User: How can a small protein grip an exposed strand edge, with backbone groups to satisfy and both greasy and charged side chains nearby? My target is a carboxypeptidase-like regulatory domain-containing protein from Weeksellaceae.

Target: MKIKFIFFSLLLFSFANSQIISGKIISKENNQVIPYARIGIENENRGALTDENGNYSIDLSNIDTSKKIIVQLGGYLSFEQIVKDFINSNNHTIILKEKVNEIAELKISPKTFESKNIGVKSKAKKMLYGFSSNGSNQAVYREFAIPFSNKKRLKIEKIHLNIAKFKTDKPIVLNFNVYSNKNKQPAESILLENLTTEITEDKIIDGTFTFDLNNYSVWVDKEDFYVSVQVMSGFKGDFGFSAALLRTVFERTFYSNWEKITAGSPAINIDVRIEKEKRPAT

Starting 63-residue minibinder: MEKLLAKFKDRYNPDEDIYIYFDEEKDRLTVKKEDPNGNSTYMSVTDEEDIKIFLKEFLKVIE

Structure prediction before any mutation:
């Protein structure tokens, strides 16, 4: 019985080796390609990124085809489809639908804000956290997400990365995300917009790269949240953050489960404007 | 010069290896997670006191 099952499994494995699927990712609303998007399989270290033209090629060989293929990108609703159905489709164009931007009308009341920098602020080079790459053609880098305790409505105005090493063969495309909290780990993206930018050595000022969100509207409600960064383009060399000892970071590749690391965290910090709930004296 | 102290599989990503290096000249420990494609995520800590704190906490994570 085991021998027959083994031979049957080997035949399925051989047949499945031809499951390389190529296509595009586009926006439903404007039919524009979506570059530097992450496609992958739920709870698996398997996936692909779209290139600057929105093209992807994913190897779906030898996976559980009852799992879902997933695309998640800030500003879009999640795409999910059973892998078996995706493989059997006549069209491998993935269509992402924009999140409906229903900004609830806020009650008009006098509000004040407090500006703060929060997060991991280390600029020391005694502890580092980063990436090293030999220029693999299929390089996909871990996403780092750090936790923020929060009890107030706030706006994220800037994301800072404190960079200790930037010795790369080319500029790097970064994607940032903001996640809600569920079961003390990153959950769903709260972004209404796609936070993708390019880091170059000349944009690292006094050891800090800053992504300015002035043209964005990134609000966090009265809840804990996570801010993440991922490299979305291949590179050769070393890209390292200053880090802080005994701080928490969550890591994953594609849509694998988050791994919690408490030994140290990369220096990701944010400028926020925190809404004060006090009313002015009458 | 870095010296390899340990190598073992990552429990969370069994296709990946974890390497632990120590550089006596820099007094620095490096923990590196490497995928089959040669891409690595690393953490490094300099100074004996900080290395001890780091290792104590890091070993809890890989259990």
């Amino acid at each position: 019985m085991k021998i027959k099952f083994i031979f049957f499994s080997l035949l399925l494995f051989s047949f499945a080796n031809s499951q390389i699927i190529s296509g595009k990712i586009i926006s439903k609303e404007n039919n524009q390609v979506i570059p530097y998007a992450r496609i992958g399989i739920e709870n698996e270290n398997r996936g692909a990124l779209t290139d600057e033209n929105g093209n992807y090629s994913i190897d779906l060989s030898n996976i559980d085809t009852s799992k879902k293929i997933i695309v998640q990108l800030g500003g879009y609703l999640s795409f999910e489809q059973i892998v078996k159905d995706f493989i059997n489709s006549n069209n491998h164009t993935i269509i992402l639908k924009e999140k409906v931007n229903e900004i609830a009308e806020l009650k008009i009341s006098p509000k004040t804000f407090e500006s703060k920098n929060i997060g991991v602020k280390s600029k020391a080079k005694k502890m580092l956290y980063g990436f090293s790459s030999n220029g693999s053609n299929q390089a996909v880098y871990r996403e780092f997400a750090i936790p923020f305790s929060n009890k107030k409505r706030l706006k994220i105005e800037k994301i800072h990365l404190n960079i200790a090493k930037f010795k790369t063969d080319k500029p790097i495309v970064l994607n940032f995300n903001v996640y809600s909290n569920k079961n003390k780990q990153p959950a769903e993206s709260i972004l209404l917009e796609n936070l993708t930018t390019e880091i170059t050595e000349d944009k690292i000022i006094d050891g800090t790269f800053t992504f300015d969100l002035n043209n964005y509207s990134v609000w966090v409600d009265k809840e804990d949240f996570y801010v993440s960064v991922q490299v979305m383009s291949g590179f050769k060399g070393d890209f390292g953050f200053s880090a802080a000892l005994l701080r928490t970071v969550f890591e994953r590749t594609f849509y694998s489960n988050w791994e919690k690391i408490t030994a140290g965290s990369p220096a990701i910090n944010i400028d926020v404007r925190i809404e004060k709930e006090k009313r002015p004296a009458t | 010069m870095e010296k390899l102290l340990a190598k073992f599989k990552d429990r969370y990503n069994p296709d990946e290896d974890i390497y632990i290096y120590f550089d006596e000249e820099k007094d620095r420990l490096t923990v590196k997670k490497e995928d089959p494609n040669g891409n690595s995520t690393y953490m490094s800590v300099t100074d004996e006191e900080d290395i001890k704190i780091f290792l104590k906490e890091f070993l809890k994570v890989i259990e």

Reply: The binder pairs its fourth strand with target K126 to S132 and rests a helix against target L245, L246 and I261 to A263. All structures and outcomes here are computed predictions about the interface, not measurements.

User: Does N13->S/G38->S/F54->M/E57->D make a better binder? Binder N13 and G38 graze the target, while F54 and E57 share target A263.

Reply: No, a far worse one is predicted. No reliable pose emerges, so contacts cannot identify the responsible swap.

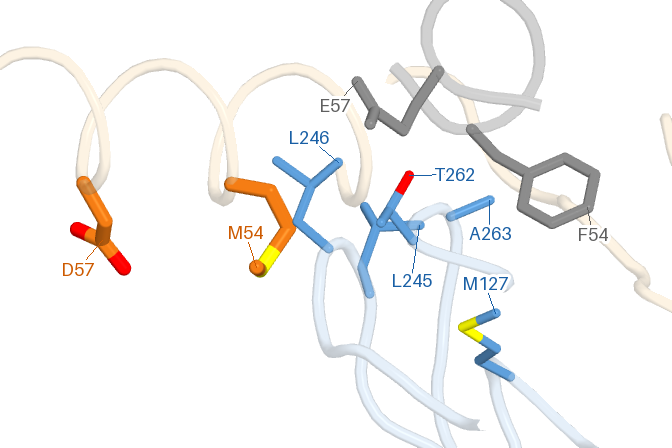
E57->D and F54->M overlaid on the baseline pose near target M127, L246 and A263, with old side chains gray, new ones orange and target residues blue. Only one of the repeated predictions is pictured each time, with dashes for its possible hydrogen bonds; the text goes by what most predictions agree on, which may be fewer bonds.

User: Does K33->D/N39->I/T41->Y/V61->Y favour binding? Binder K33 salt-bridges target E251 and E259; the others touch target S133, R142 and I261, respectively.

Reply: It strongly disfavours predicted binding. Binder D33 pairs with target R142 instead, and Y41 and Y61 add contacts, but I39 loses a hydrogen bond and both salt bridges to target K126 disappear. Those polar losses may outweigh the gains.

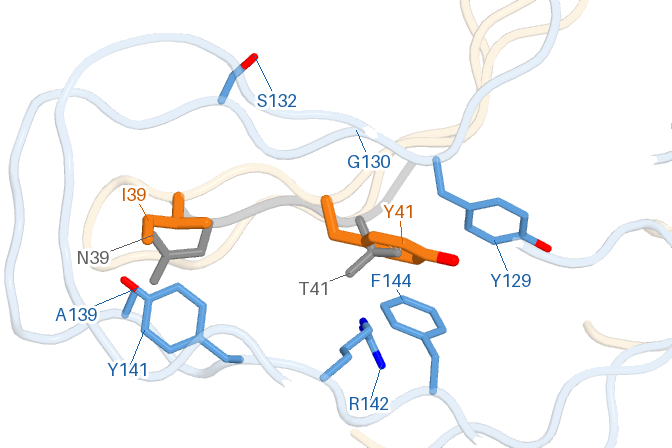
T41->Y and N39->I near target A139, R142 and F144.

User: Does I53->V/V61->I hold on more tightly? The old residues lean on target L246 and I261.

Reply: Seemingly not; its predicted grip stays similar. Both contacts survive, suggesting room for a methyl group more or less.

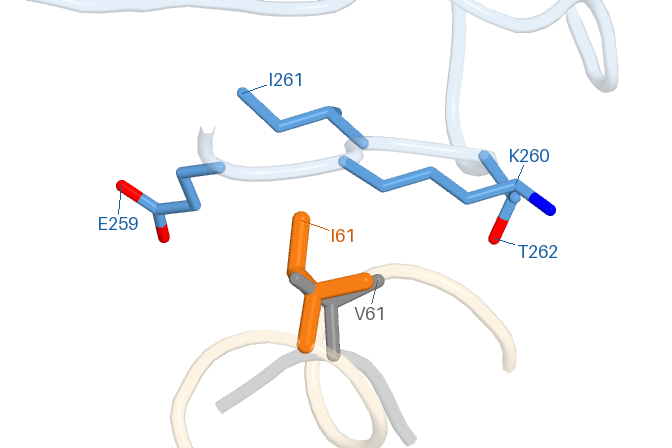
V61->I beside target I261.

User: Is N39->I/S40->H worth it? Binder N39 hydrogen-bonds to target S133, and S40 pairs backbones with target S132.

Reply: Probably not; predicted binding falls sharply, with no dependable pose. Isoleucine cannot make that side-chain bond, and histidine might crowd the strand.

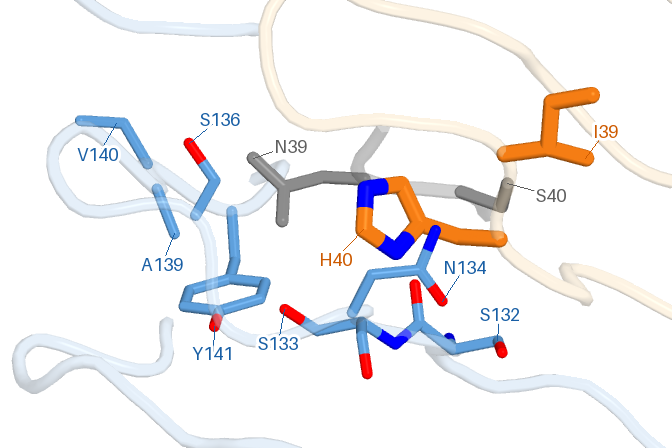
N39->I and S40->H overlaid on the baseline pose near target S132 and S133.

User: Would Y12->F/E57->Q make binding worse or better? Binder Y12 touches target E259, and E57 hydrogen-bonds to target T262.

Reply: Neither, in the predictions. Both interactions persist, so the hydroxyl and the charge appear dispensable.

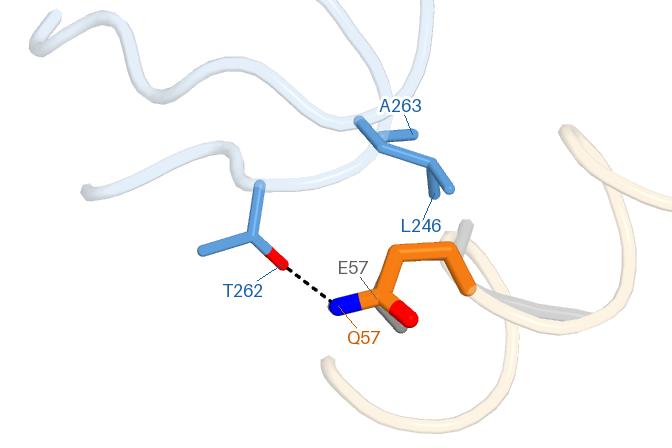
E57->Q beside target L246, T262 and A263.

User: Summarise the consequence of N37->K/D47->N/D50->G/E57->P. Binder N37 skims target Q138, both aspartates salt-bridge target K126, and E57 meets target T262.

Reply: Greatly reduced predicted binding. Binder K37 gains a backbone bond to target N134, but the salt bridges vanish, T46 unpairs from target K126, and P57 makes no lasting contact. Glycine and proline may also destabilise the helix.

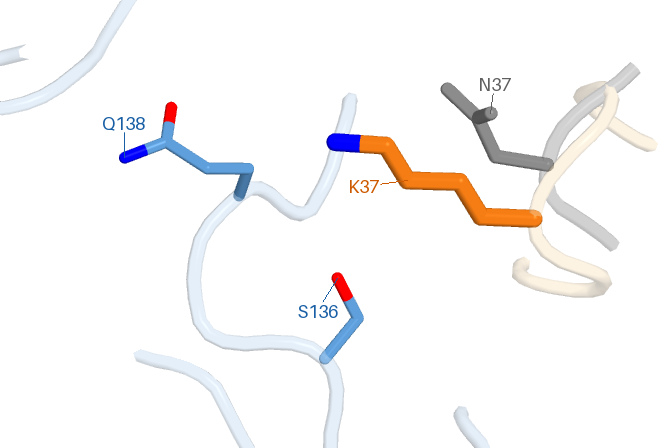
N37->K near target S136 and Q138.

User: Does E16->A/D35->R/I53->L/V61->I improve the binder? Its E16 salt-bridges target R142, D35 grazes target V140, and the others contact target L246 and I261.

Reply: No, it is predicted to be worse. Binder L53 shifts to target L245, while E16's salt bridge and D47's to target K126 both go, plausibly explaining the drop.

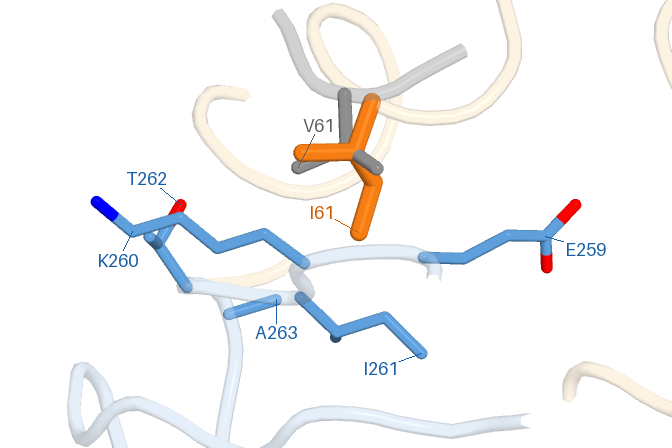
V61->I near target I261 and T262.

User: Does K33->L/Y42->L/S44->M/F58->L favour binding? Binder K33 pairs with target glutamates, Y42 contacts target G130, F131 and D238, S44 pairs with target L128, and F58 touches target A263.

Reply: It heavily disfavours modelled binding. The swapped strand residues keep their backbone bonds, but binder L33 forms no salt bridges and L42 abandons target F131 and D238. Either loss could matter.

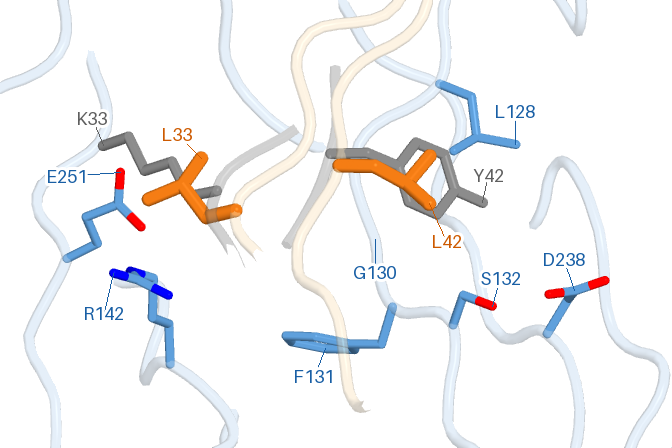
Y42->L and K33->L near target F131, D238 and E251.

User: Does D10->A/Y42->L/E57->M/V61->I grip more tightly? Binder D10 sits near like-charged target E259, Y42 and E57 hydrogen-bond to target D238 and T262, and V61 touches target I261.

Reply: Seemingly not; its predicted grip loosens. The repulsion goes, but so do both hydrogen bonds. Binder L42 again misses target F131, hinting that a ring fits better.

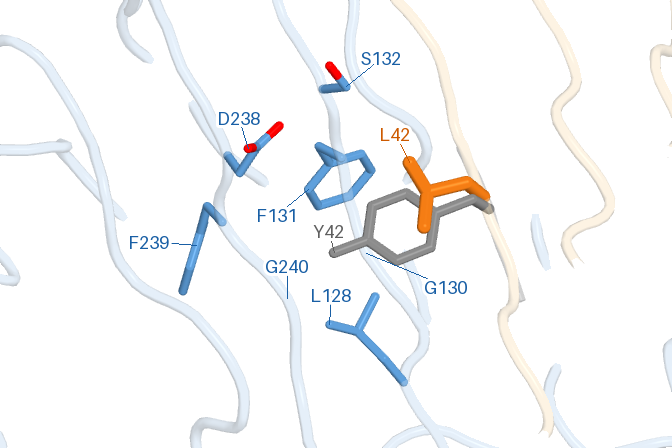
Y42->L near target L128, F131 and D238.

User: Is D50->V/E57->D worthwhile? Binder D50 meets target K126 and L245, and E57 bonds to target T262.

Reply: Not for binding; no change is expected. Binder V50 still touches target L245, and D57 keeps its bond and adds one to target A263's backbone. Binder D47 still pairs with target K126, perhaps making D50's charge redundant.

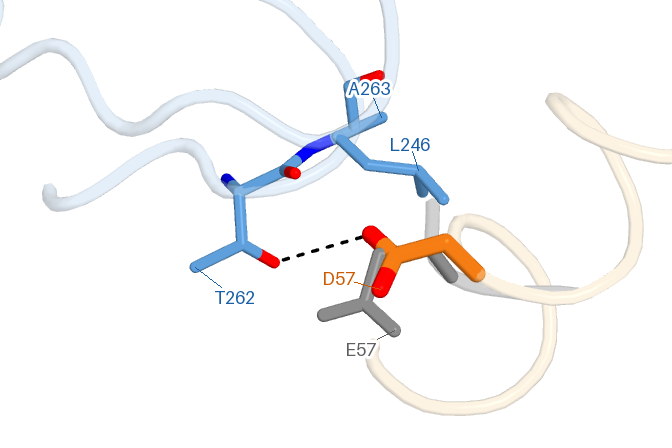
E57->D beside target T262 and A263.

User: Would D10->Y/M43->Y hurt or help? Binder D10 faces acidic target E259, and M43 rests on target Y129 and I261.

Reply: Help, by prediction, and this design becomes the baseline. Binder Y10 replaces repulsion with a hydrogen bond to target E259. Binder Y43 adds packing against target M127 and G264 and bonds to G264's backbone. Either swap, or both, could be responsible.

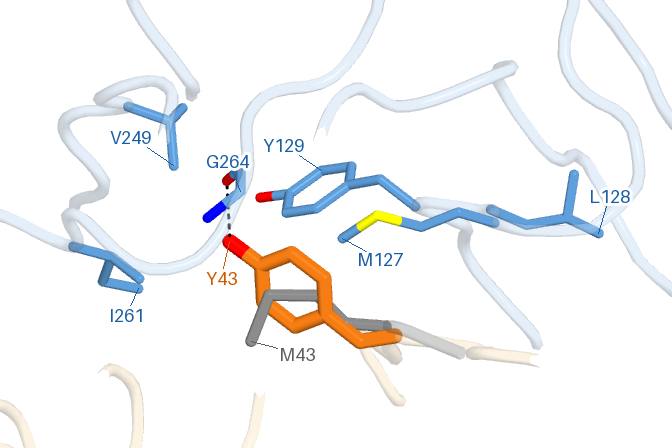
M43->Y among target M127, Y129, I261 and G264.

User: Summarise the effect of Y42->R/S44->L/V45->L/F54->L. Binder Y42 and S44 pair with the target strand, while V45 and F54 contact target M127.

Reply: Sharply reduced predicted binding, without a trustworthy pose. Removing two aromatic rings may undermine the packing, though no contacts are available to confirm it.

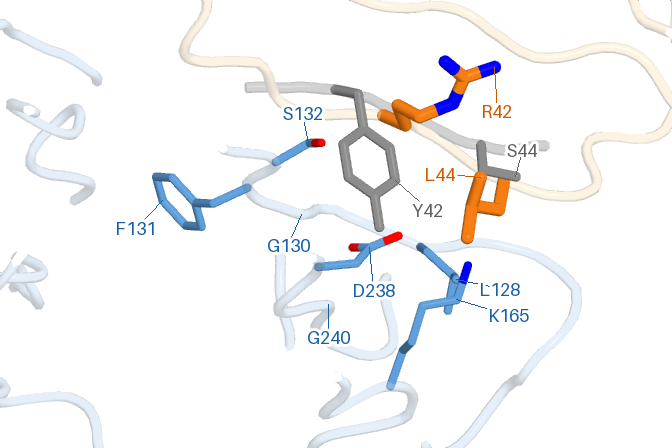
Y42->R and S44->L overlaid on the baseline pose near target L128 and G130.

User: Does N37->G/T46->E make a better binder? Their backbones currently bond to target N134 and K126.

Reply: No, it is predicted to be no different. Both backbone bonds remain, probably because they need no particular side chain, and binder E46 forms no salt bridge with target K126.

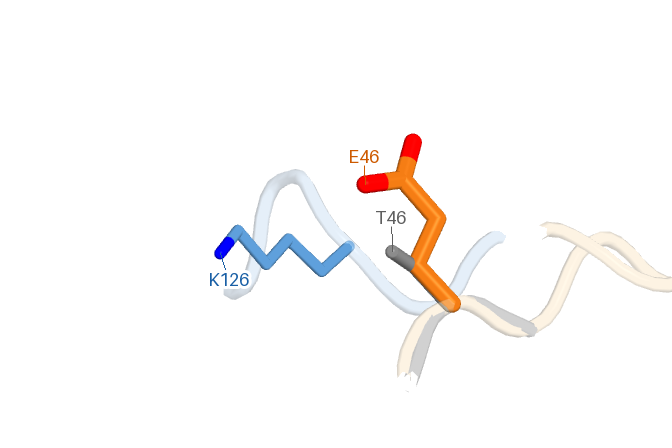
T46->E beside target K126.

User: Does T41->V/Y42->W favour or disfavour binding? Binder T41 touches target Y129 and R142; Y42 lies over target G130 and bonds to D238.

Reply: Neither, the predictions suggest. Binder V41 adds target F131, while W42 reaches target L128 and hydrogen-bonds to S132 instead of D238, apparently an even trade.

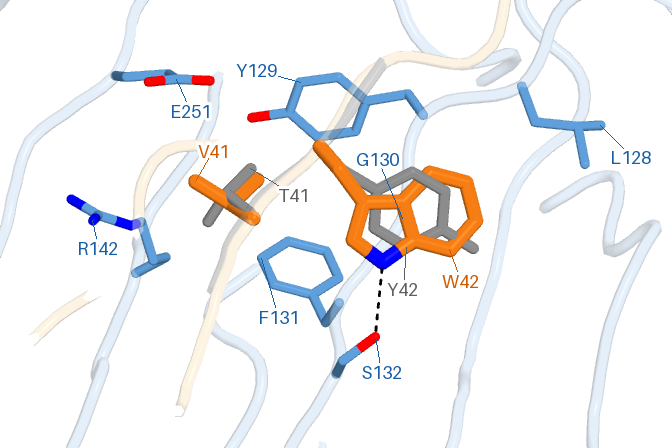
Y42->W and T41->V near target L128, F131 and S132.

User: Does Y12->F/K33->R/Y42->W/V61->D hold tighter? In the baseline these touch target E259, E251, G130 and I261, respectively.

Reply: Seemingly yes; the predicted gain makes it the new baseline. Binder R33 keeps the salt bridge to target E251 and packs against R142 despite their like charges. Binder W42 spreads from target L128 to G240, and D61 hydrogen-bonds to target T262's side chain and the T262 and A263 backbone. Designs containing F12 or W42 were neutral earlier, which points tentatively to R33 or D61, though neither is isolated.

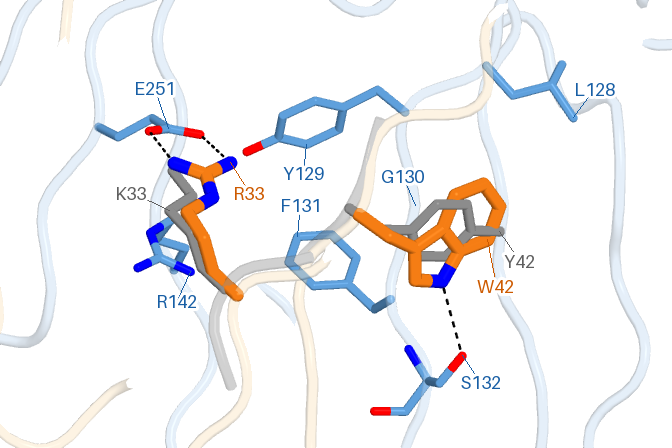
Y42->W and K33->R near target G130, R142 and E251.

User: Is S40->L/Y43->E/T46->V/D50->E worth it? Binder S40 and T46 pair with target S132 and K126, Y43 contacts target M127 and Y129, and D50 touches target L245.

Reply: Probably not; predicted binding drops steeply, leaving no convincing pose. Placing a charge against that greasy patch is one possible cause.

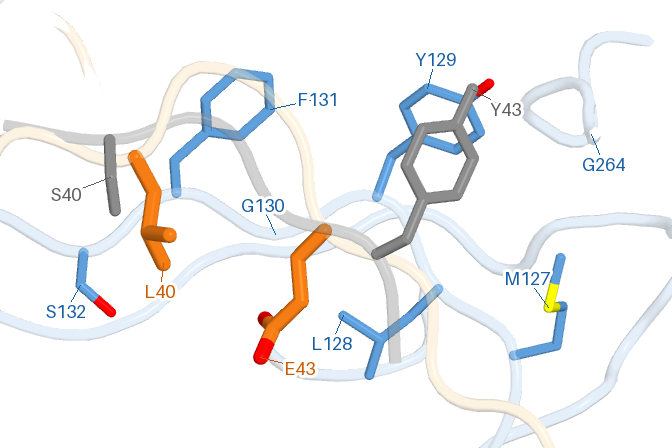
Y43->E and S40->L overlaid on the baseline pose near target Y129 and S132.

User: Which design is best overall, and what does this target want?

Reply: The best carries D10->Y/Y12->F/K33->R/Y42->W/M43->Y/V61->D and is predicted to bind far better than the start.

Final sequence: MEKLLAKFKYRFNPDEDIYIYFDEEKDRLTVKREDPNGNSTWYSVTDEEDIKIFLKEFLKDIE

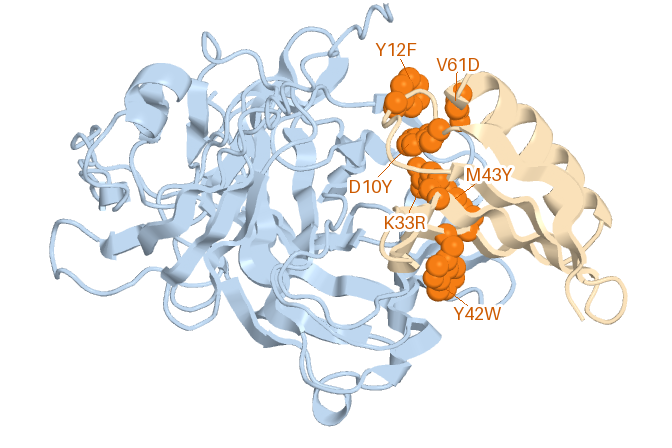
The final complex, with the target pale blue, the binder pale orange and changed side chains as orange spheres.

The predictions favour a binder strand whose positions 40, 42, 44 and 46 pair with target S132, G130, L128 and K126. They favour an aromatic at binder 42 over target G130, tyrosine at 43 against target M127 and Y129, and hydrophobic residues at 45, 53, 54 and 58.

Around that core, they favour a neutral residue at binder 10, a positive charge at 33 for target E251, acids at 16 and 47 for target R142 and K126, and hydrogen-bonding side chains at 39, 57 and 61.

Designs with bulk at binder 40, isoleucine at 39, non-aromatics at 42, replacements for F54, or glycine and proline in the helix all fare worse in the predictions. Those are the swaps to avoid, though each is seen only alongside others.